# Nanobody edits against a Betaproteobacteria toxin

A tryptophan stands out from a helix of the target, a toxin from Betaproteobacteria, with leucines beside it and acidic side chains around them. The binder modelled against this site is a nanobody (VHH). Plausible as they may be, the structures and binding effects described here are computed, not measured.

Target sequence: MLRIRFTNSAEADLLELWLTIAEENLVAADESLDSIQSTVSLLATQPEMGRARPELANGLRCFPTRTSYIIFYMLDKDGLLVVRMLHHARDIDADYFS

Starting nanobody: QVQLVESGGGLVQAGGSLRLSCTASGRNFIVYFMAWFRQAPGKERDRVSAISPSGSRTWYHDSVKGRFTISRDNAKNTVYLQMNSLKPEDTAVYYCAARFLGWSGDPDDYDYWGQGTQVTVSS

Structure prediction before any mutation:
């Protein structure tokens, strides 16, 4: 199982995700973090499961969560790095990964 | 980087009460799962209680259920442990711990720790 890390941007994305859901349902907001943890743990065991997105950034992969958000991650020498968490309805381009 | 500082420990007679506080500095406290652990001399560090980011879910070790209450005030970046009906076997160093995604009973899974506050319950 690879070591898991989050960039500062991914942590900010998770806070934004939590706050958005919590406006409607505090329990669902907390459950979304549990769901994301489970998904990231799965990716740490099989990191190739995500779809490659080289058009967005070199080495980038994405994987959907049980929420409306998509995990964007890459591998480096230290393990699995989550770089962004973005809502699937967004027009996602390379500027999100600069 | 998160720093945790516990306070509120001390000496109390059996049957008494104490309220521990743990104040966090740093970013994104609200998305952290928070826990209190304790360690008596010669014992392993055990989870006493835990609380989810919103406070909507709590967990208590069976030995403290009904006597201890965990809560959090996200506006103040603070977690509390209200300890009532204290017993001599509650004597331990109490530690606040934070985990960035999900919670665990394993101390090795926690990302940040306070330095601990001593609680001593006399007969």
């Amino acid at each position: 199982m690879l070591r898991i890390r989050f960039t500062n941007s991914a942590e900010a994305d998770l806070l934004e995700l939590w706050l958005t859901i919590a406006e409607e349902n505090l329990v669902a907001a907390d459950e979304s973090l549990d769901s994301i943890q489970s998904t990231v743990s799965l990716l740490a065991t099989q990191p190739e499961m995500g779809r490659a997105r080289p058009e967005l950034a070199n080495g980038l992969r994405c994987f959907p969560t049980r929420t409306s958000y998509i995990i964007f991650y890459m591998l480096d020498k230290d393990g699995l790095l989550v770089v962004r968490m973005l809502h699937h309805a967004r027009d996602i381009d390379a500027d999100y990964f600069s | 980087q998160v720093q945790l500082v516990e306070s509120g420990g001390g000496l109390v007679q059996a049957g008494g009460s104490l309220r521990l506080s743990c104040t966090a500095s740093g970013r994104n406290f609200i998305v952290y799962f928070m826990a209190w652990f304790r360690q008596a001399p010669g014992k392993e560090r055990d989870r006493v209680s835990a609380i989810s980011p919103s406070g909507s879910r709590t967990w208590y070790h069976d030995s403290v259920k009904g006597r201890f209450t965990i809560s959090r005030d996200n506006a103040k970046n603070t977690v509390y442990l209200q300890m009532n009906s204290l017993k001599p076997e509650d004597t331990a160093v109490y530690y606040c711990a934070a985990r960035f995604l999900g919670w665990s009973g394993d101390p090795d899974d926690y990302d940040y720790w306070g330095q601990g506050t001593q609680v001593t319950v006399s007969s």

Numbering is sequential along each chain and follows no antibody scheme. At the start, the binder's CDR1 lies against that tryptophan, W18, and target L15, L33 and D34. CDR2 also touches W18, hydrogen-bonds to target D30 and forms a salt bridge with D34. CDR3 covers a patch that includes target F6, L14 and I36. Each mutant is made from the best design so far, called the template, and compared with it. All edits are in the binder.

## V31->I

The binder bearing V31->I is predicted to engage the target more tightly than the template does. In CDR1, V31 rests against target L15, W18 and L33. Isoleucine keeps these partners and also reaches L14, although binder P53 loses contact with L33. The extra carbon probably fills this hydrophobic patch more completely. This mutant becomes the template.

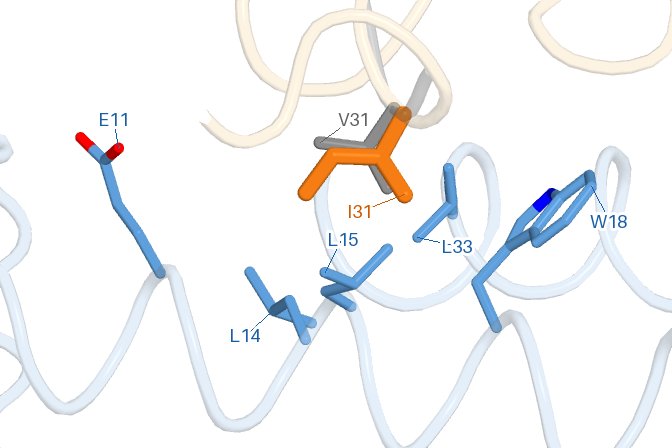
V31->I, with the old side chain in gray, the new one in orange and target E11, L14, L15, W18 and L33 in blue. Throughout, dashed lines are the polar contacts of just the one model drawn; the text follows the consensus of the predictions, so the two can differ.

## I30->L, Y32->Q, G55->N and S56->D

Should the binder carry I30->L, Y32->Q, G55->N and S56->D, its affinity is expected to fall sharply. Binder residue 30 moves from target W18 to L15, while Q32 and N55 find no lasting partner. D56 still touches target V27 but lacks the serine's hydrogen bond to D30. Placing a carboxylate near that acidic residue may be costly, though no edit is tested alone here. A new hydrogen bond from binder Y112 to target E11 does not compensate, and the template stays.

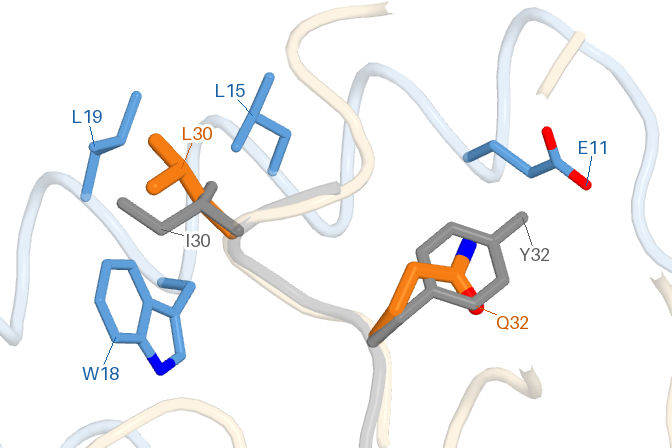
I30->L and Y32->Q beside target E11, L15, W18 and L19.

## G102->P

The predicted effect of G102->P on binding is detrimental. In CDR3, glycine only grazes target D34, whereas proline presses against L33, D34 and Q37. However, binder I31 and L101 both lose target L33, and binder F33 loses D34. The rigid ring seems to make its contacts by displacing its neighbours, and the template keeps glycine.

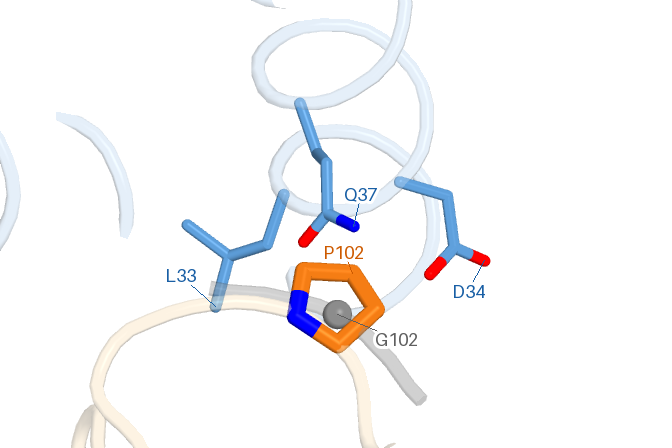
G102->P beside target L33, D34 and Q37.

## F100->L

When F100->L is introduced, the modelled complex is tighter. Both side chains at this CDR3 position lie against target F6, E11 and L14, so the contacts alone do not explain the gain. A smaller, more flexible leucine may settle into the space more easily than a flat ring. The edit is carried forward alongside V31->I.

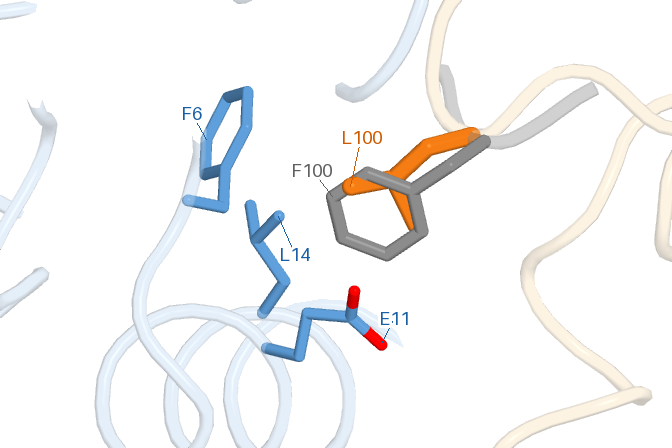
F100->L beside target F6, E11 and L14.

## S54->V

Set against the template, S54->V is computed to bind far worse. In CDR2, S54 touches target W18 and L26 and hydrogen-bonds to D30 through both its backbone and its hydroxyl. Valine keeps the backbone bond but puts a branched, nonpolar group against D30. Either crowding or the missing hydroxyl could be responsible, and the edit is dropped.

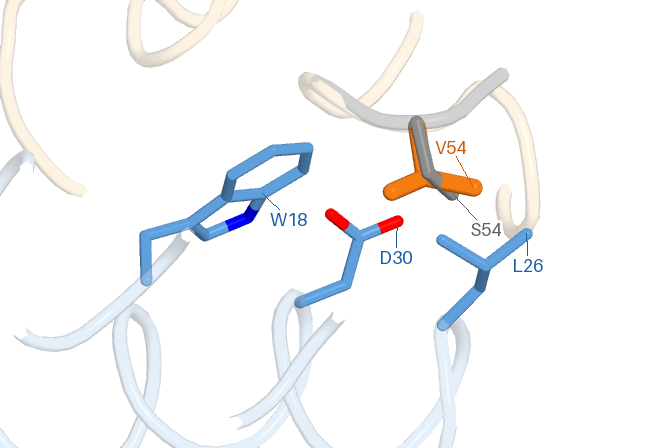
S54->V beside target W18, L26 and D30.

## S54->A

The binder bearing S54->A is predicted to engage the target about as tightly as the template does. Alanine retains the contacts with target W18 and L26 and the backbone bond to D30. Like valine it has no hydroxyl, so valine's penalty more likely comes from bulk than from the lost hydrogen bond. The template keeps serine.

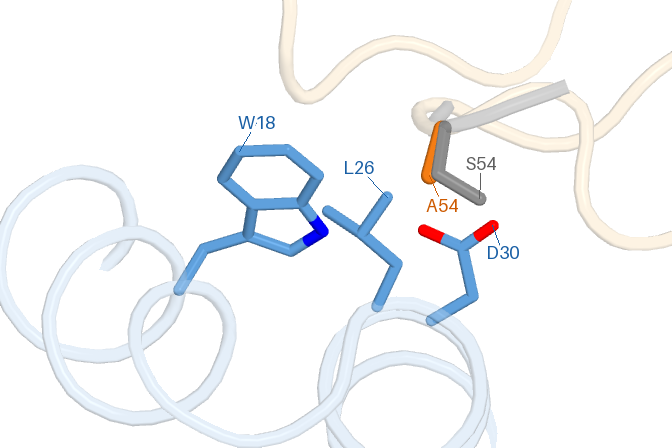
S54->A beside target W18, L26 and D30.

## I30->T

Should the binder carry I30->T, its affinity is expected to hold roughly steady. Threonine keeps the isoleucine's contact with target W18 and adds L15, while binder N28 comes to rest on target E11. The added contacts bring no clear benefit, but this CDR1 position apparently does not need a large hydrophobic side chain. The template is unchanged.

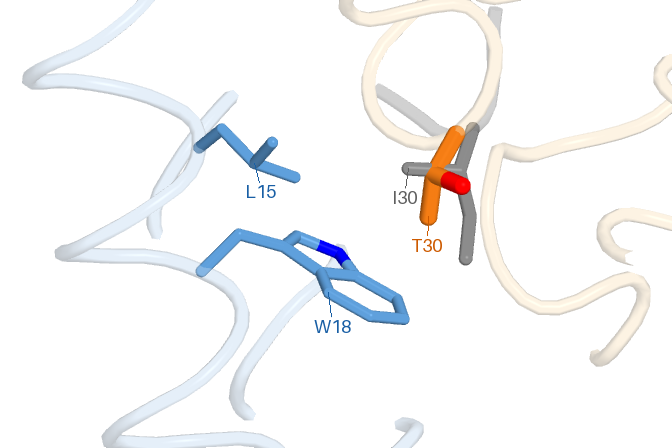
I30->T beside target L15 and W18.

## R27->W, I30->F, P53->D and L101->V

The predicted effect of R27->W, I30->F, P53->D and L101->V on binding is severely detrimental. The mutant cannot be placed reliably on the target, so its contacts are unknown. In the template, P53 lies against target W18 and D30, and L101 spans target F6, L14, L33, I36 and Q37. Aspartate could repel D30 and valine could leave that broad patch underfilled, but neither effect is isolated. None of the edits is kept.

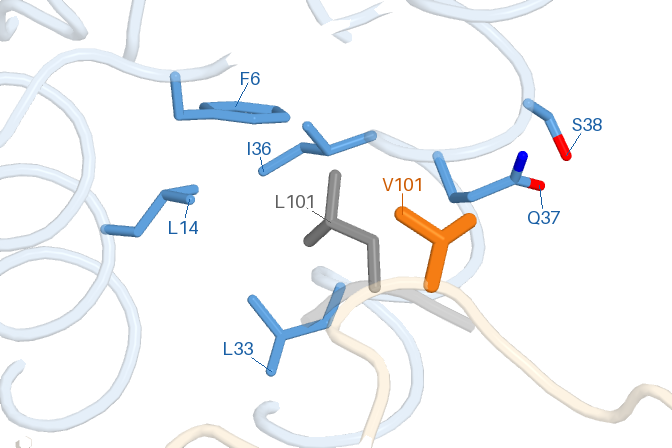
L101->V, with the mutant laid onto the template's pose, beside target F6, L14, L33, I36 and Q37.

## R27->N, S54->L, R57->K and R99->T

When R27->N, S54->L, R57->K and R99->T are introduced, the modelled complex is much weaker. Binder K57 keeps the salt bridge to target D34 and adds one to E31, while binder positions 27 and 99 give up only marginal contacts. Leucine at 54 pushes against target D30, as valine does, and binder P53, L100 and L101 lose target D30, L14 and L33 respectively. Bulk at 54 is a plausible but unproven cause. The template stays.

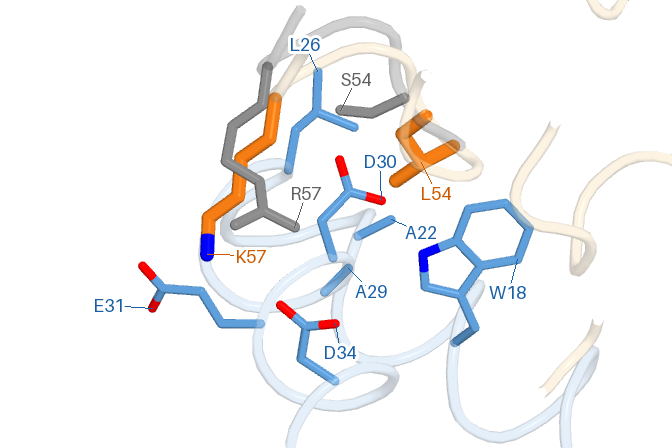
S54->L and R57->K beside target W18, L26, D30, E31 and D34.

## I31->K

Compared with the template, I31->K is computed to bind far worse. Isoleucine nestles among target L14, L15, W18 and L33, whereas the lysine mutant has no dependable bound arrangement. A charged amine there would have to shed water without gaining an opposite charge from those residues, which probably explains the loss. Isoleucine is retained.

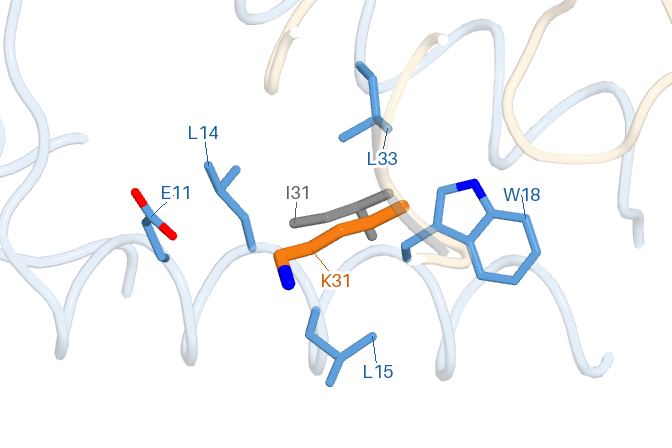
I31->K beside target E11, L14, L15, W18 and L33.

## F33->A, P53->V, G55->L and S56->T

The binder bearing F33->A, P53->V, G55->L and S56->T is predicted to engage the target much less tightly than the template does. Alanine no longer reaches target L33, and valine trades the proline's contacts with target W18 and D30 for L33. Threonine loses both target V27 and the hydrogen bond to D30, and leucine finds no stable partner. The damage may be shared between CDR1 and CDR2. The mutant is set aside.

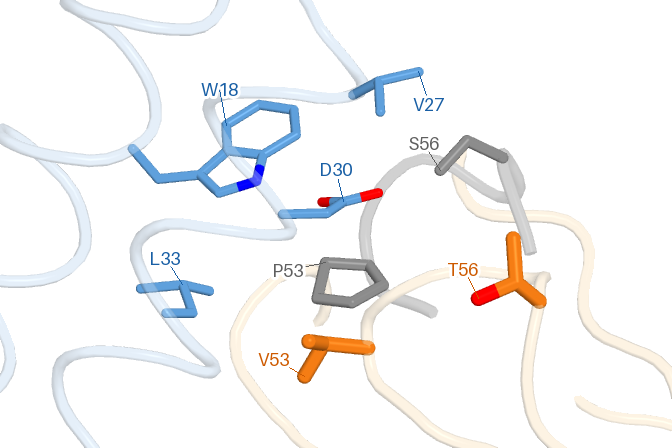
P53->V and S56->T beside target W18, V27, D30 and L33.

## R99->N

Should the binder carry R99->N, its affinity is expected to stay about level. This CDR3 arginine merely brushes target Q37, and asparagine makes no persistent contact. Elsewhere, binder P53 picks up target L33. Position 99 seems to contribute little to the interface, and the template keeps arginine.

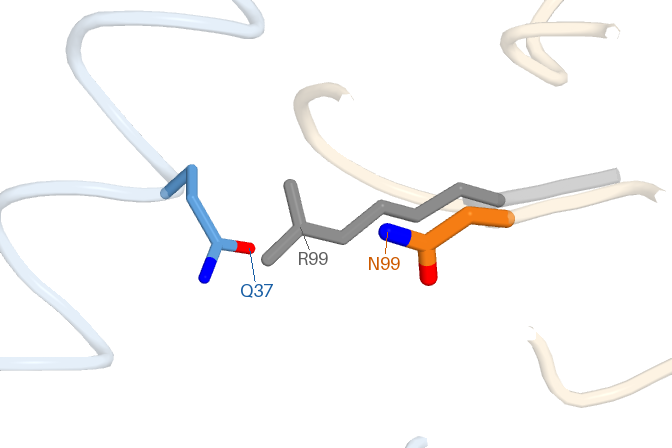
R99->N beside target Q37.

## Y32->N, P53->L, G55->S and W103->L

The predicted effect of Y32->N, P53->L, G55->S and W103->L on binding is strongly detrimental. In the current template, Y32 hydrogen-bonds to target E11 and P53 sits against target W18 and D30, while G55 and W103 hardly meet the target. No trustworthy complex emerges for the mutant. Losing the tyrosine's reach or the proline's hold on the loop could matter, but the edits cannot be separated. All are discarded.

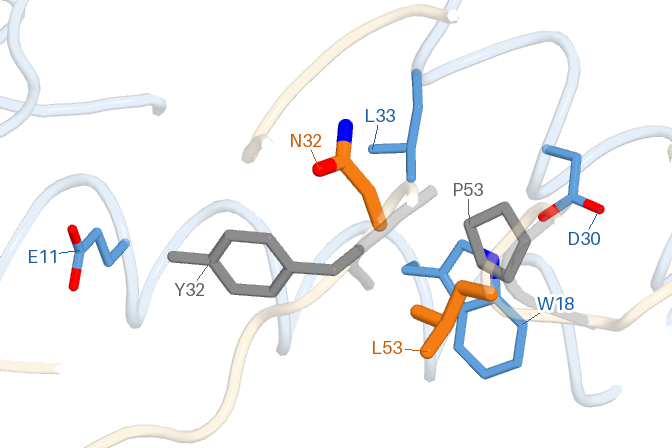
P53->L and Y32->N beside target E11, W18, D30 and L33.

## N28->T, F29->S, I30->L and S54->A

When N28->T, F29->S, I30->L and S54->A are introduced, the modelled complex is tighter. Threonine keeps the asparagine's hydrogen bond to target E11 and also nestles against E11 and L15, while binder Y32 gains packing against E11. Binder residue 30 shifts from target W18 to L15, and residue 29 has no lasting contact before or after. Alanine holds target L26 and the backbone bond to D30, giving up W18 and the hydroxyl's bond.

Since S54->A alone is about neutral, the gain probably involves the reshaped CDR1, though no single edit can be credited. This mutant becomes the template.

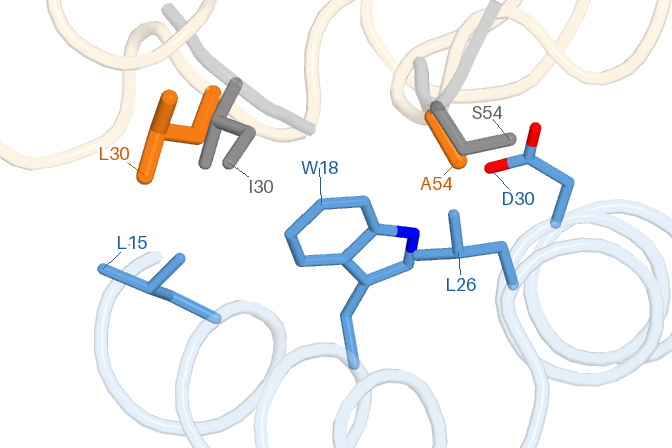
S54->A and I30->L beside target L15, W18, L26 and D30.

## L100->V

Against the new template, L100->V is computed to bind worse. Valine still touches target F6 and E11 but falls short of L14, which binder L101 also loses. New contacts elsewhere, including hydrogen bonds from binder D108 and Y112 to target R3 and E11 respectively, do not compensate. Taken with F100->L, this suggests that the position needs enough length to reach L14 without the bulk of a ring. Leucine stays.

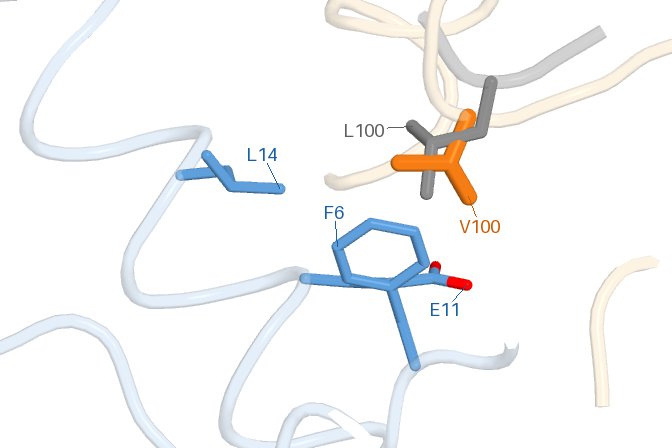
L100->V beside target F6, E11 and L14.

## L30->V

The binder bearing L30->V is predicted to engage the target about as tightly as the template does. Leucine leans on target L15, and valine leans on W18 instead. One hydrophobic contact appears to substitute for the other, in keeping with the tolerance of threonine here. The template keeps leucine.

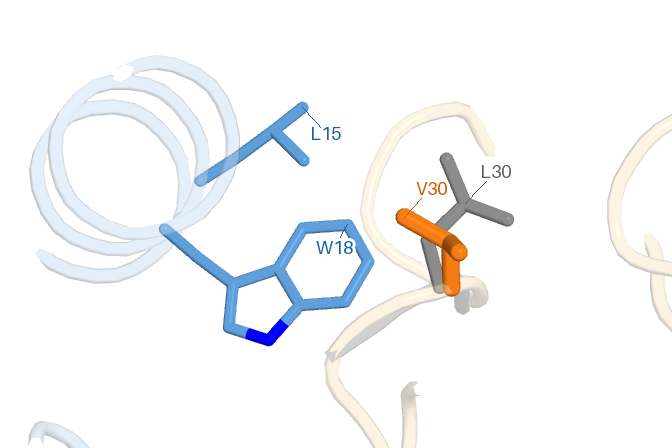
L30->V beside target L15 and W18.

## The resulting design

The best design overall carries N28->T, F29->S, I30->L, V31->I, S54->A and F100->L. It is predicted to bind far better than the starting nanobody, and its interface is modelled with confidence.

Final nanobody: QVQLVESGGGLVQAGGSLRLSCTASGRTSLIYFMAWFRQAPGKERDRVSAISPAGSRTWYHDSVKGRFTISRDNAKNTVYLQMNSLKPEDTAVYYCAARLLGWSGDPDDYDYWGQGTQVTVSS

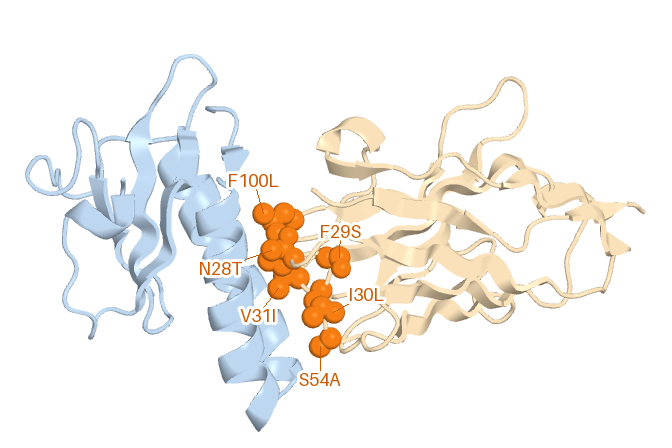
The whole final complex, with the target in pale blue, the binder in pale orange and side chains that differ from the start as orange spheres.

## What this target wants from a binder

The predictions favor medium-sized aliphatic side chains at the centre of the interface. Binder I31 fits against target L14, L15 and W18, while binder L100 and L101 cover the patch around target F6 and L14. Leucine at 100 is preferred to both phenylalanine and valine. Binder F33 and P53 add packing on target L33, although they are only ever replaced alongside other edits.

Around that centre, the favored design meets the target's acids with polar partners: binder T28 and Y32 for E11, binder S52, S56 and the backbone of 54 for D30, and binder R57 for D34. Position 54 is best kept small, as serine or alanine. Position 30 accepts several modest side chains, and 99 tolerates asparagine.

The predictions disfavor lysine at 31, bulk at 54 and proline at 102. Acidic residues at 53 or 56, next to target D30, also look risky, though that evidence comes only from combined edits.